The target is a putative phage-related protein from Finegoldia, possibly a single domain of it.

Target sequence: MSDLLLKIVMKIDYNNIRPLDESDYKLKPEKEIAKELRHIRIKQLHLSQKDIAKLCGISRTAWGHYEKGRCLPARERMAKIATLANRTVQEIFYDVNVEN

Its site runs from helical Arg41, Ile42 and Leu45 through a loop bearing His46 and Leu47, and on to Gln49, Leu55, Lys80, Thr83 and Leu84 in further helices. The binder is a 94-residue minibinder.

Starting sequence: STPEVAADAKENPLTHEVVEEFLDAMEAILADAAKYDTPEMKRLYAEGMETYNKIRAIYLDRKAKKEAYTPEEAKFIRDGYALGLAIKVAIAEQ

All structures here are modeled, so read every effect on binding as a prediction rather than a measurement. Each step is compared with the parent sequence, the best design up to that point.

Applied to the starting sequence, phenylalanine 22 to serine and valine 89 to arginine strongly disfavor predicted binding. In the parent, Phe22 on helix 2 rests against target His46, and Val89 on helix 4 against target Lys80 and Leu84. The variant cannot be placed reliably. Both mutations give up nonpolar surface, and the target's Lys80 may repel the arginine.

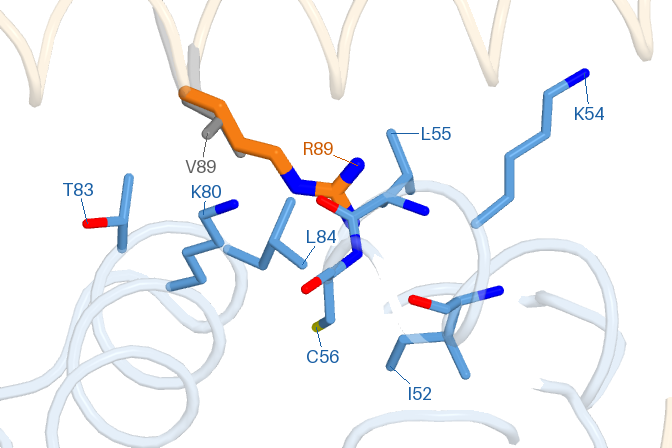
Valine 89 to arginine, overlaid on the parent pose near target Lys80 and Leu84, with the old side chain gray, the new one orange and target residues blue. Dashes in these pictures mark polar contacts in a single prediction; only those that persist from model to model count as bonds in the text.

The takeaway for glutamate 4 to aspartate with phenylalanine 22 to aspartate is that predicted binding deteriorates sharply. On helix 1, Asp4 stays in contact with target Gln49 and adds a salt bridge to target Arg41, while Asp22 replaces packing against target His46 with a hydrogen bond. The binder shifts, and its Asn12 and Glu21 lose their contacts with that histidine. New polar bonds apparently do not repay the lost packing.

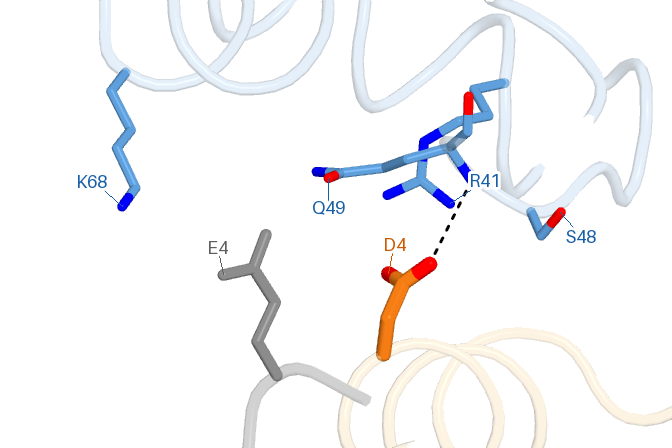
Glutamate 4 to aspartate, with target Arg41, Ser48 and Gln49.

Carrying glutamate 11 to methionine and lysine 88 to leucine, the binder is predicted to interact far more weakly than the parent sequence. Glu11, in a loop, originally lies against target Ile42, and Lys88 on helix 4 against target Thr83. Two charges disappear, but without a dependable model of the complex, the cause stays open.

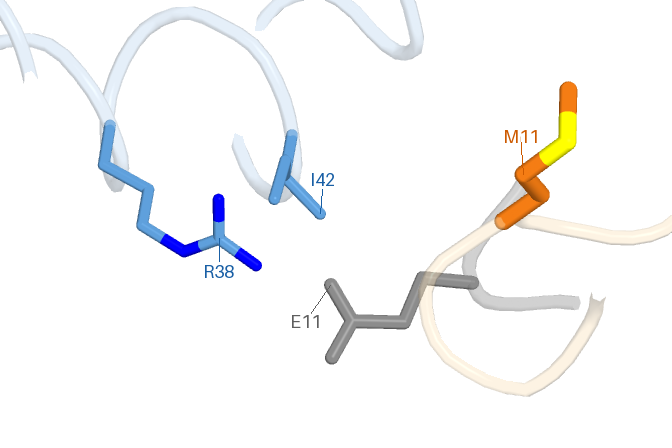
Glutamate 11 to methionine, overlaid on the parent pose beside target Arg38 and Ile42.

Once phenylalanine 22 to arginine and alanine 92 to glutamate are introduced, the modeled interaction is severely undermined. The parent residues meet target His46 and Thr83 respectively, and no clear binding mode emerges for their replacements. Long, charged side chains plausibly suit these packing positions poorly, though their effects cannot be separated.

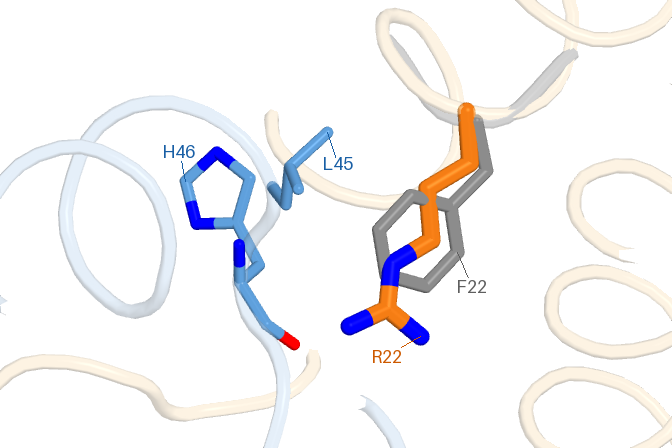
Phenylalanine 22 to arginine, overlaid on the parent pose beside target Leu45 and His46.

For aspartate 8 to histidine with glutamate 11 to glutamine, the predicted binding verdict is very unfavorable. In the parent, Asp8 on helix 1 forms a salt bridge with target Arg41, and Glu11 touches target Ile42. The variant's placement is uncertain, but removing two acids near an arginine may cost electrostatic attraction.

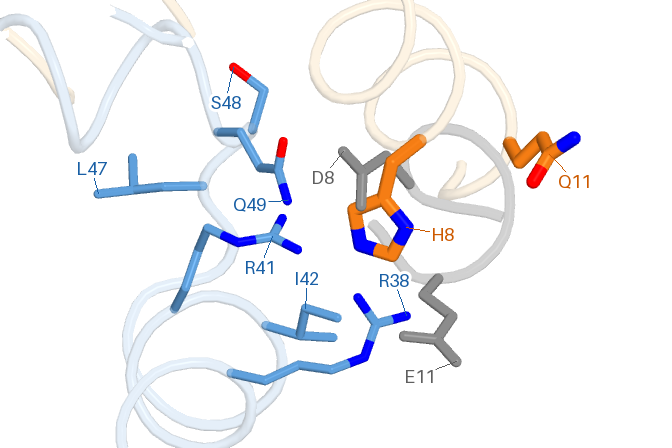
Aspartate 8 to histidine and glutamate 11 to glutamine, overlaid on the parent pose near target Arg38, Arg41 and Ile42.

Applied to the parent sequence, alanine 7 to glutamate and leucine 85 to phenylalanine heavily disfavor computed binding. Ala7 on helix 1 has no lasting target contact, whereas Leu85 on helix 4 nestles among target Leu47, Leu55 and Leu84. The variant finds no convincing fit, which could reflect the added charge, the added bulk or both.

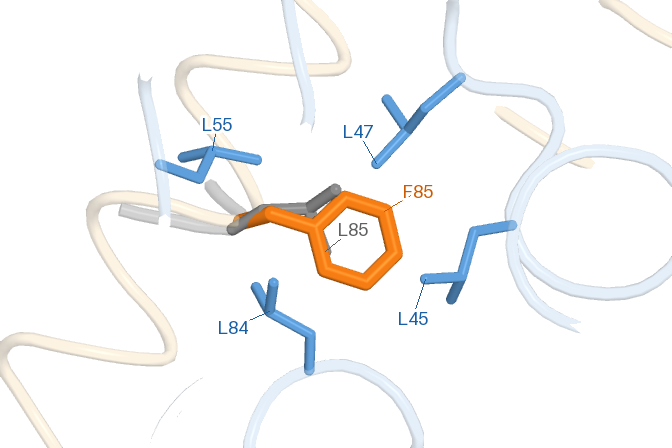
Leucine 85 to phenylalanine, with target Leu45, Leu47, Leu55 and Leu84.

The takeaway for lysine 66 to glycine with valine 89 to isoleucine is that predicted binding improves. Loop position 66 makes no stable target contact in either form. Ile89 keeps the valine's contacts with target Lys80 and Leu84 and also reaches target Leu55. Its extra carbon probably fills out this hydrophobic patch, although the glycine may contribute indirectly. Both mutations enter the parent sequence.

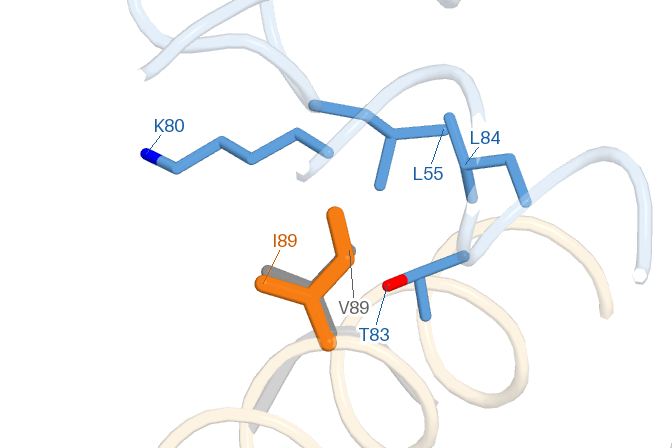
Valine 89 to isoleucine, with target Leu55, Lys80, Thr83 and Leu84.

With phenylalanine 22 to isoleucine and tyrosine 81 to asparagine, the binder forms a stronger predicted interaction than its parent. Ile22 maintains nonpolar contact with target His46. On helix 4, Tyr81 leans on target Leu47 and hydrogen-bonds to the backbone of target Leu45; Asn81 bonds to the target backbone at both Leu45 and His46, suggesting that a compact amide suits this spot. Elsewhere, target Arg41 trades its salt bridge with binder Asp8 for a bond to the backbone of binder Lys10. Neither mutation can be credited alone, and both are carried forward.

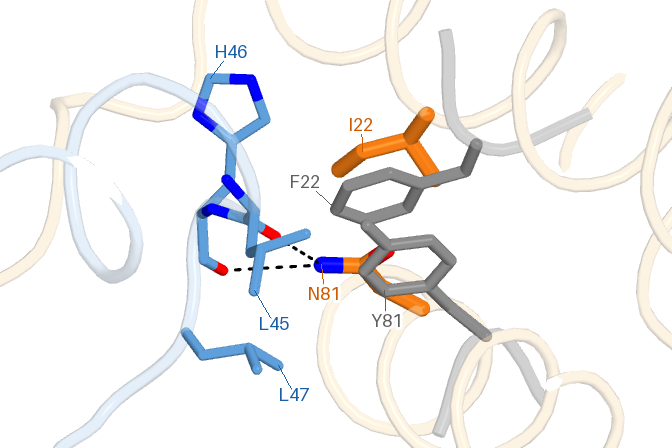
Tyrosine 81 to asparagine and phenylalanine 22 to isoleucine, with target Leu45, His46 and Leu47.

After glutamate 4 to aspartate and alanine 9 to glycine, the modeled interaction is essentially preserved. These helix 1 residues only graze target Lys68 and Ser48 respectively, so there is probably little to lose when their replacements fall out of contact. Tolerance of Asp4 here also points to Asp22 as the likelier problem in the second step. The parent sequence is unchanged.

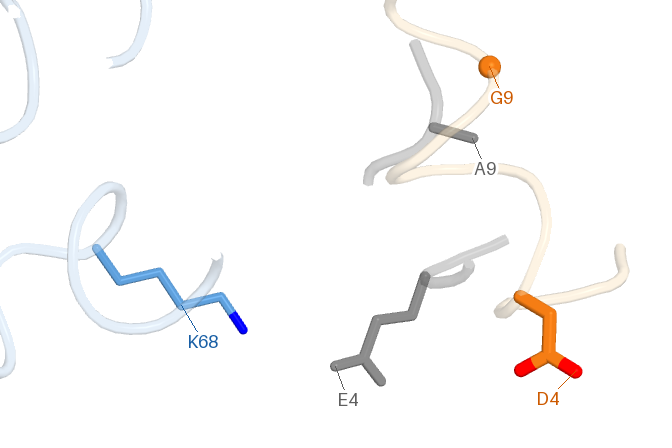
Alanine 9 to glycine and glutamate 4 to aspartate, with target Lys68.

For aspartate 8 to glutamate with alanine 9 to isoleucine, the computed binding verdict is neutral. The longer Glu8 still lies against target Gln49, now bonding to its backbone and touching target Ser48, while Ile9 loses the alanine's faint contact. Binder Glu11 leaves target Ser48 for salt bridges with target Arg38 and Arg41. Gains and losses seem to cancel, and neither mutation is kept.

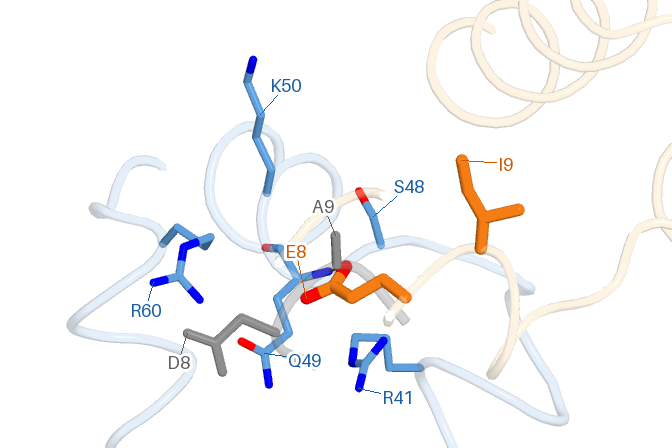
Aspartate 8 to glutamate and alanine 9 to isoleucine near target Ser48 and Gln49, with the parent overlaid on the new pose.

Applied to the parent sequence, lysine 10 to arginine and leucine 85 to phenylalanine are predicted to be binding-neutral. Loop position 10 loses its backbone bond to target Arg41, while Phe85 meets the same target leucines as Leu85: Leu45, Leu47, Leu55 and Leu84. A ring can apparently fit, so the earlier setback with Phe85 may stem from Glu7 or the different background. The pair is not retained.

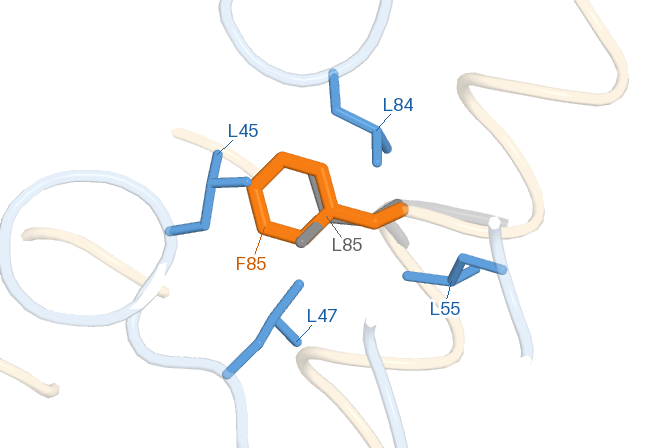
Leucine 85 to phenylalanine, among target Leu45, Leu47, Leu55 and Leu84.

The takeaway for lysine 10 to methionine with asparagine 12 to glutamine is that expected binding holds steady. Met10 lacks the backbone bond to target Arg41. In the same loop, Asn12 hydrogen-bonds to target Lys43, His46 and the Ile42 backbone, whereas Gln12 merely brushes them. The contacts do not explain why these losses cost so little. The parent sequence stands.

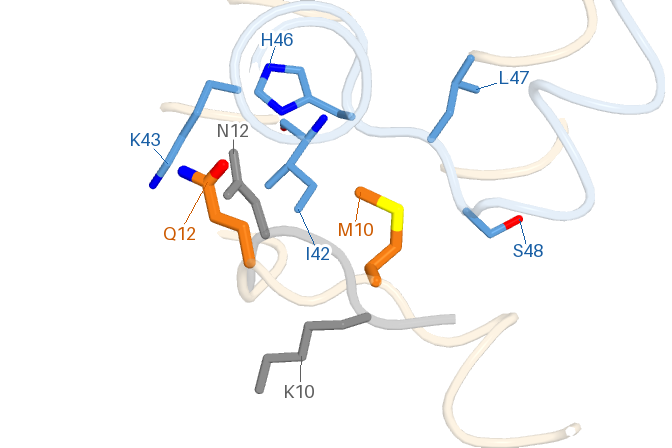
Asparagine 12 to glutamine and lysine 10 to methionine, with target Ile42, Lys43 and His46.

Carrying leucine 85 to isoleucine and isoleucine 89 to glutamate, the binder has a far weaker predicted interaction than its parent. The original pair covers the target's leucine patch along with its Lys80 and Thr83, and the variant yields no trustworthy arrangement. As with Arg89, a charge beside that patch is a likely cause, though the altered branching at binder position 85 may also hurt.

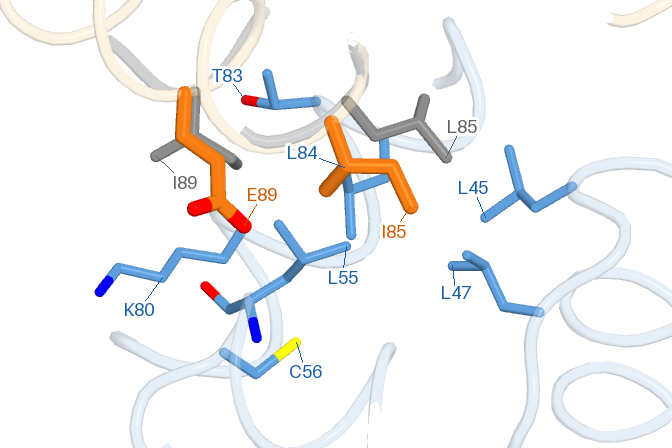
Leucine 85 to isoleucine and isoleucine 89 to glutamate, overlaid on the parent pose near target Leu47, Leu55, Lys80 and Leu84.

Once alanine 9 to leucine and lysine 88 to threonine are in place, the predicted interaction is weakened. Leu9 gives up a marginal contact with target Ser48. Lys88 spans target Thr83 and Leu84, but the shorter Thr88 reaches only Thr83. Since binder position 9 accepts glycine and isoleucine in other steps, lost reach at 88 is the more plausible explanation.

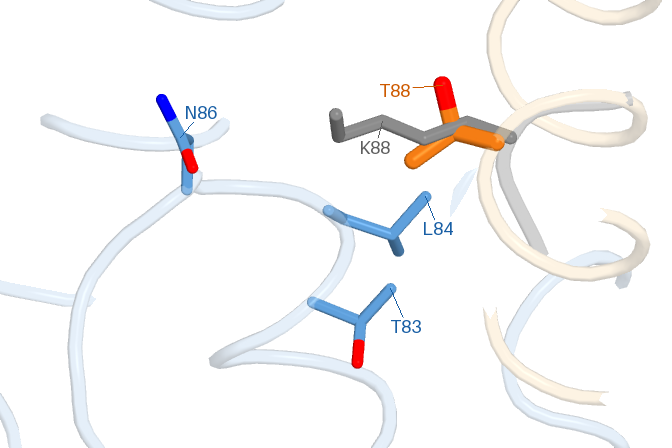
Lysine 88 to threonine, with target Thr83, Leu84 and Asn86.

For valine 18 to tyrosine with alanine 86 to methionine, the modeled binding verdict is strongly unfavorable. Tyr18 on helix 2 sits against target His46 as the valine does, and Met86 on helix 4 turns a glancing contact with target Leu55 into a fuller one. Binder Lys10 and Glu11 lose hydrogen bonds, but they do so in neutral steps too. Crowding is possible, yet the contacts alone do not account for the drop.

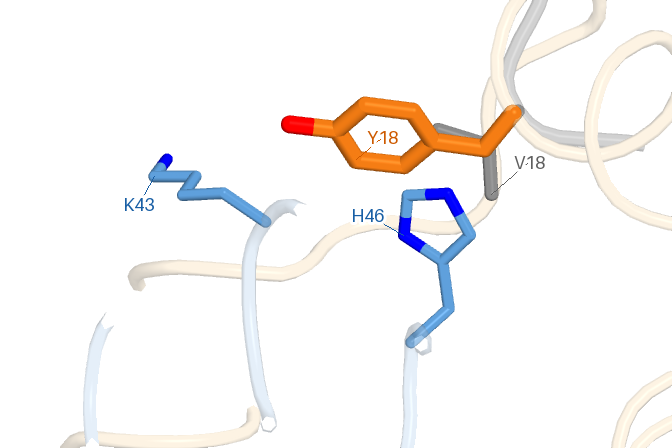
Valine 18 to tyrosine, with target Lys43 and His46.

Applied to the parent sequence, alanine 86 to glycine and isoleucine 89 to leucine leave predicted binding about the same. Gly86, like the alanine, only skims target Leu55. Leu89 retains contact with target Lys80, Thr83 and Leu84 and adds Leu55, which Ile89 does not reach in this parent. Either aliphatic shape appears to serve, and the mutations are not adopted.

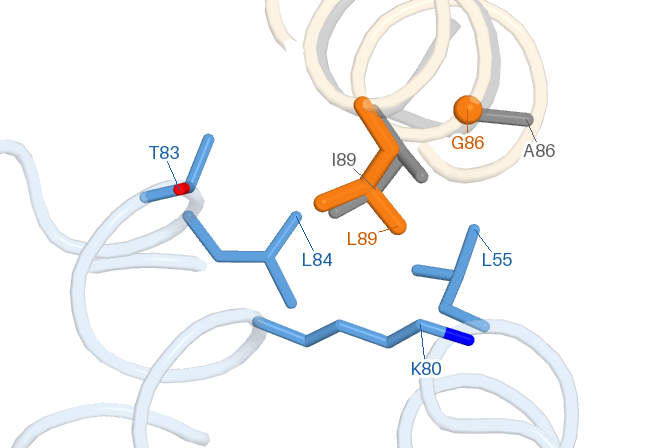
Isoleucine 89 to leucine and alanine 86 to glycine, with target Leu55, Lys80, Thr83 and Leu84.

The best design overall combines phenylalanine 22 to isoleucine, lysine 66 to glycine, tyrosine 81 to asparagine and valine 89 to isoleucine. It ranks far above the start in predicted binding, and its interface is modeled with confidence.

Final sequence: STPEVAADAKENPLTHEVVEEILDAMEAILADAAKYDTPEMKRLYAEGMETYNKIRAIYLDRKAKGEAYTPEEAKFIRDGNALGLAIKIAIAEQ

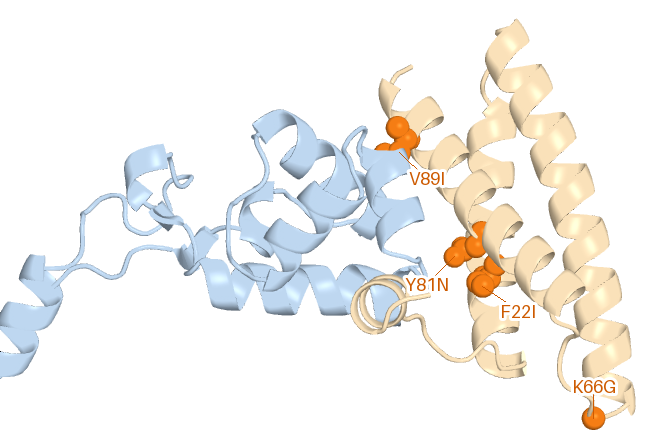
The whole final complex, with the target pale blue, the binder pale orange and side chains that differ from the start as orange spheres.

The predictions favor a binder that covers two neighboring surfaces. Against the target's leucine patch and Thr83, they favor leucine at binder position 85, with phenylalanine tolerated in one background, isoleucine or leucine at 89, and the long lysine at 88. Around target His46, they favor a nonpolar side chain at binder position 22 and a compact valine at 18, with Glu21 bonding to the histidine and Asn81 to the target backbone.

Binder positions 4, 9, 10 and 12 look more forgiving, while acids at 8 and 11, near the target's arginines, seem worth keeping. Because every mutation comes paired with another, the cautions are inferences: the predictions argue against polar or charged residues at binder position 22, either charge at 89, shortening Lys88, and enlarging 18 and 86 together.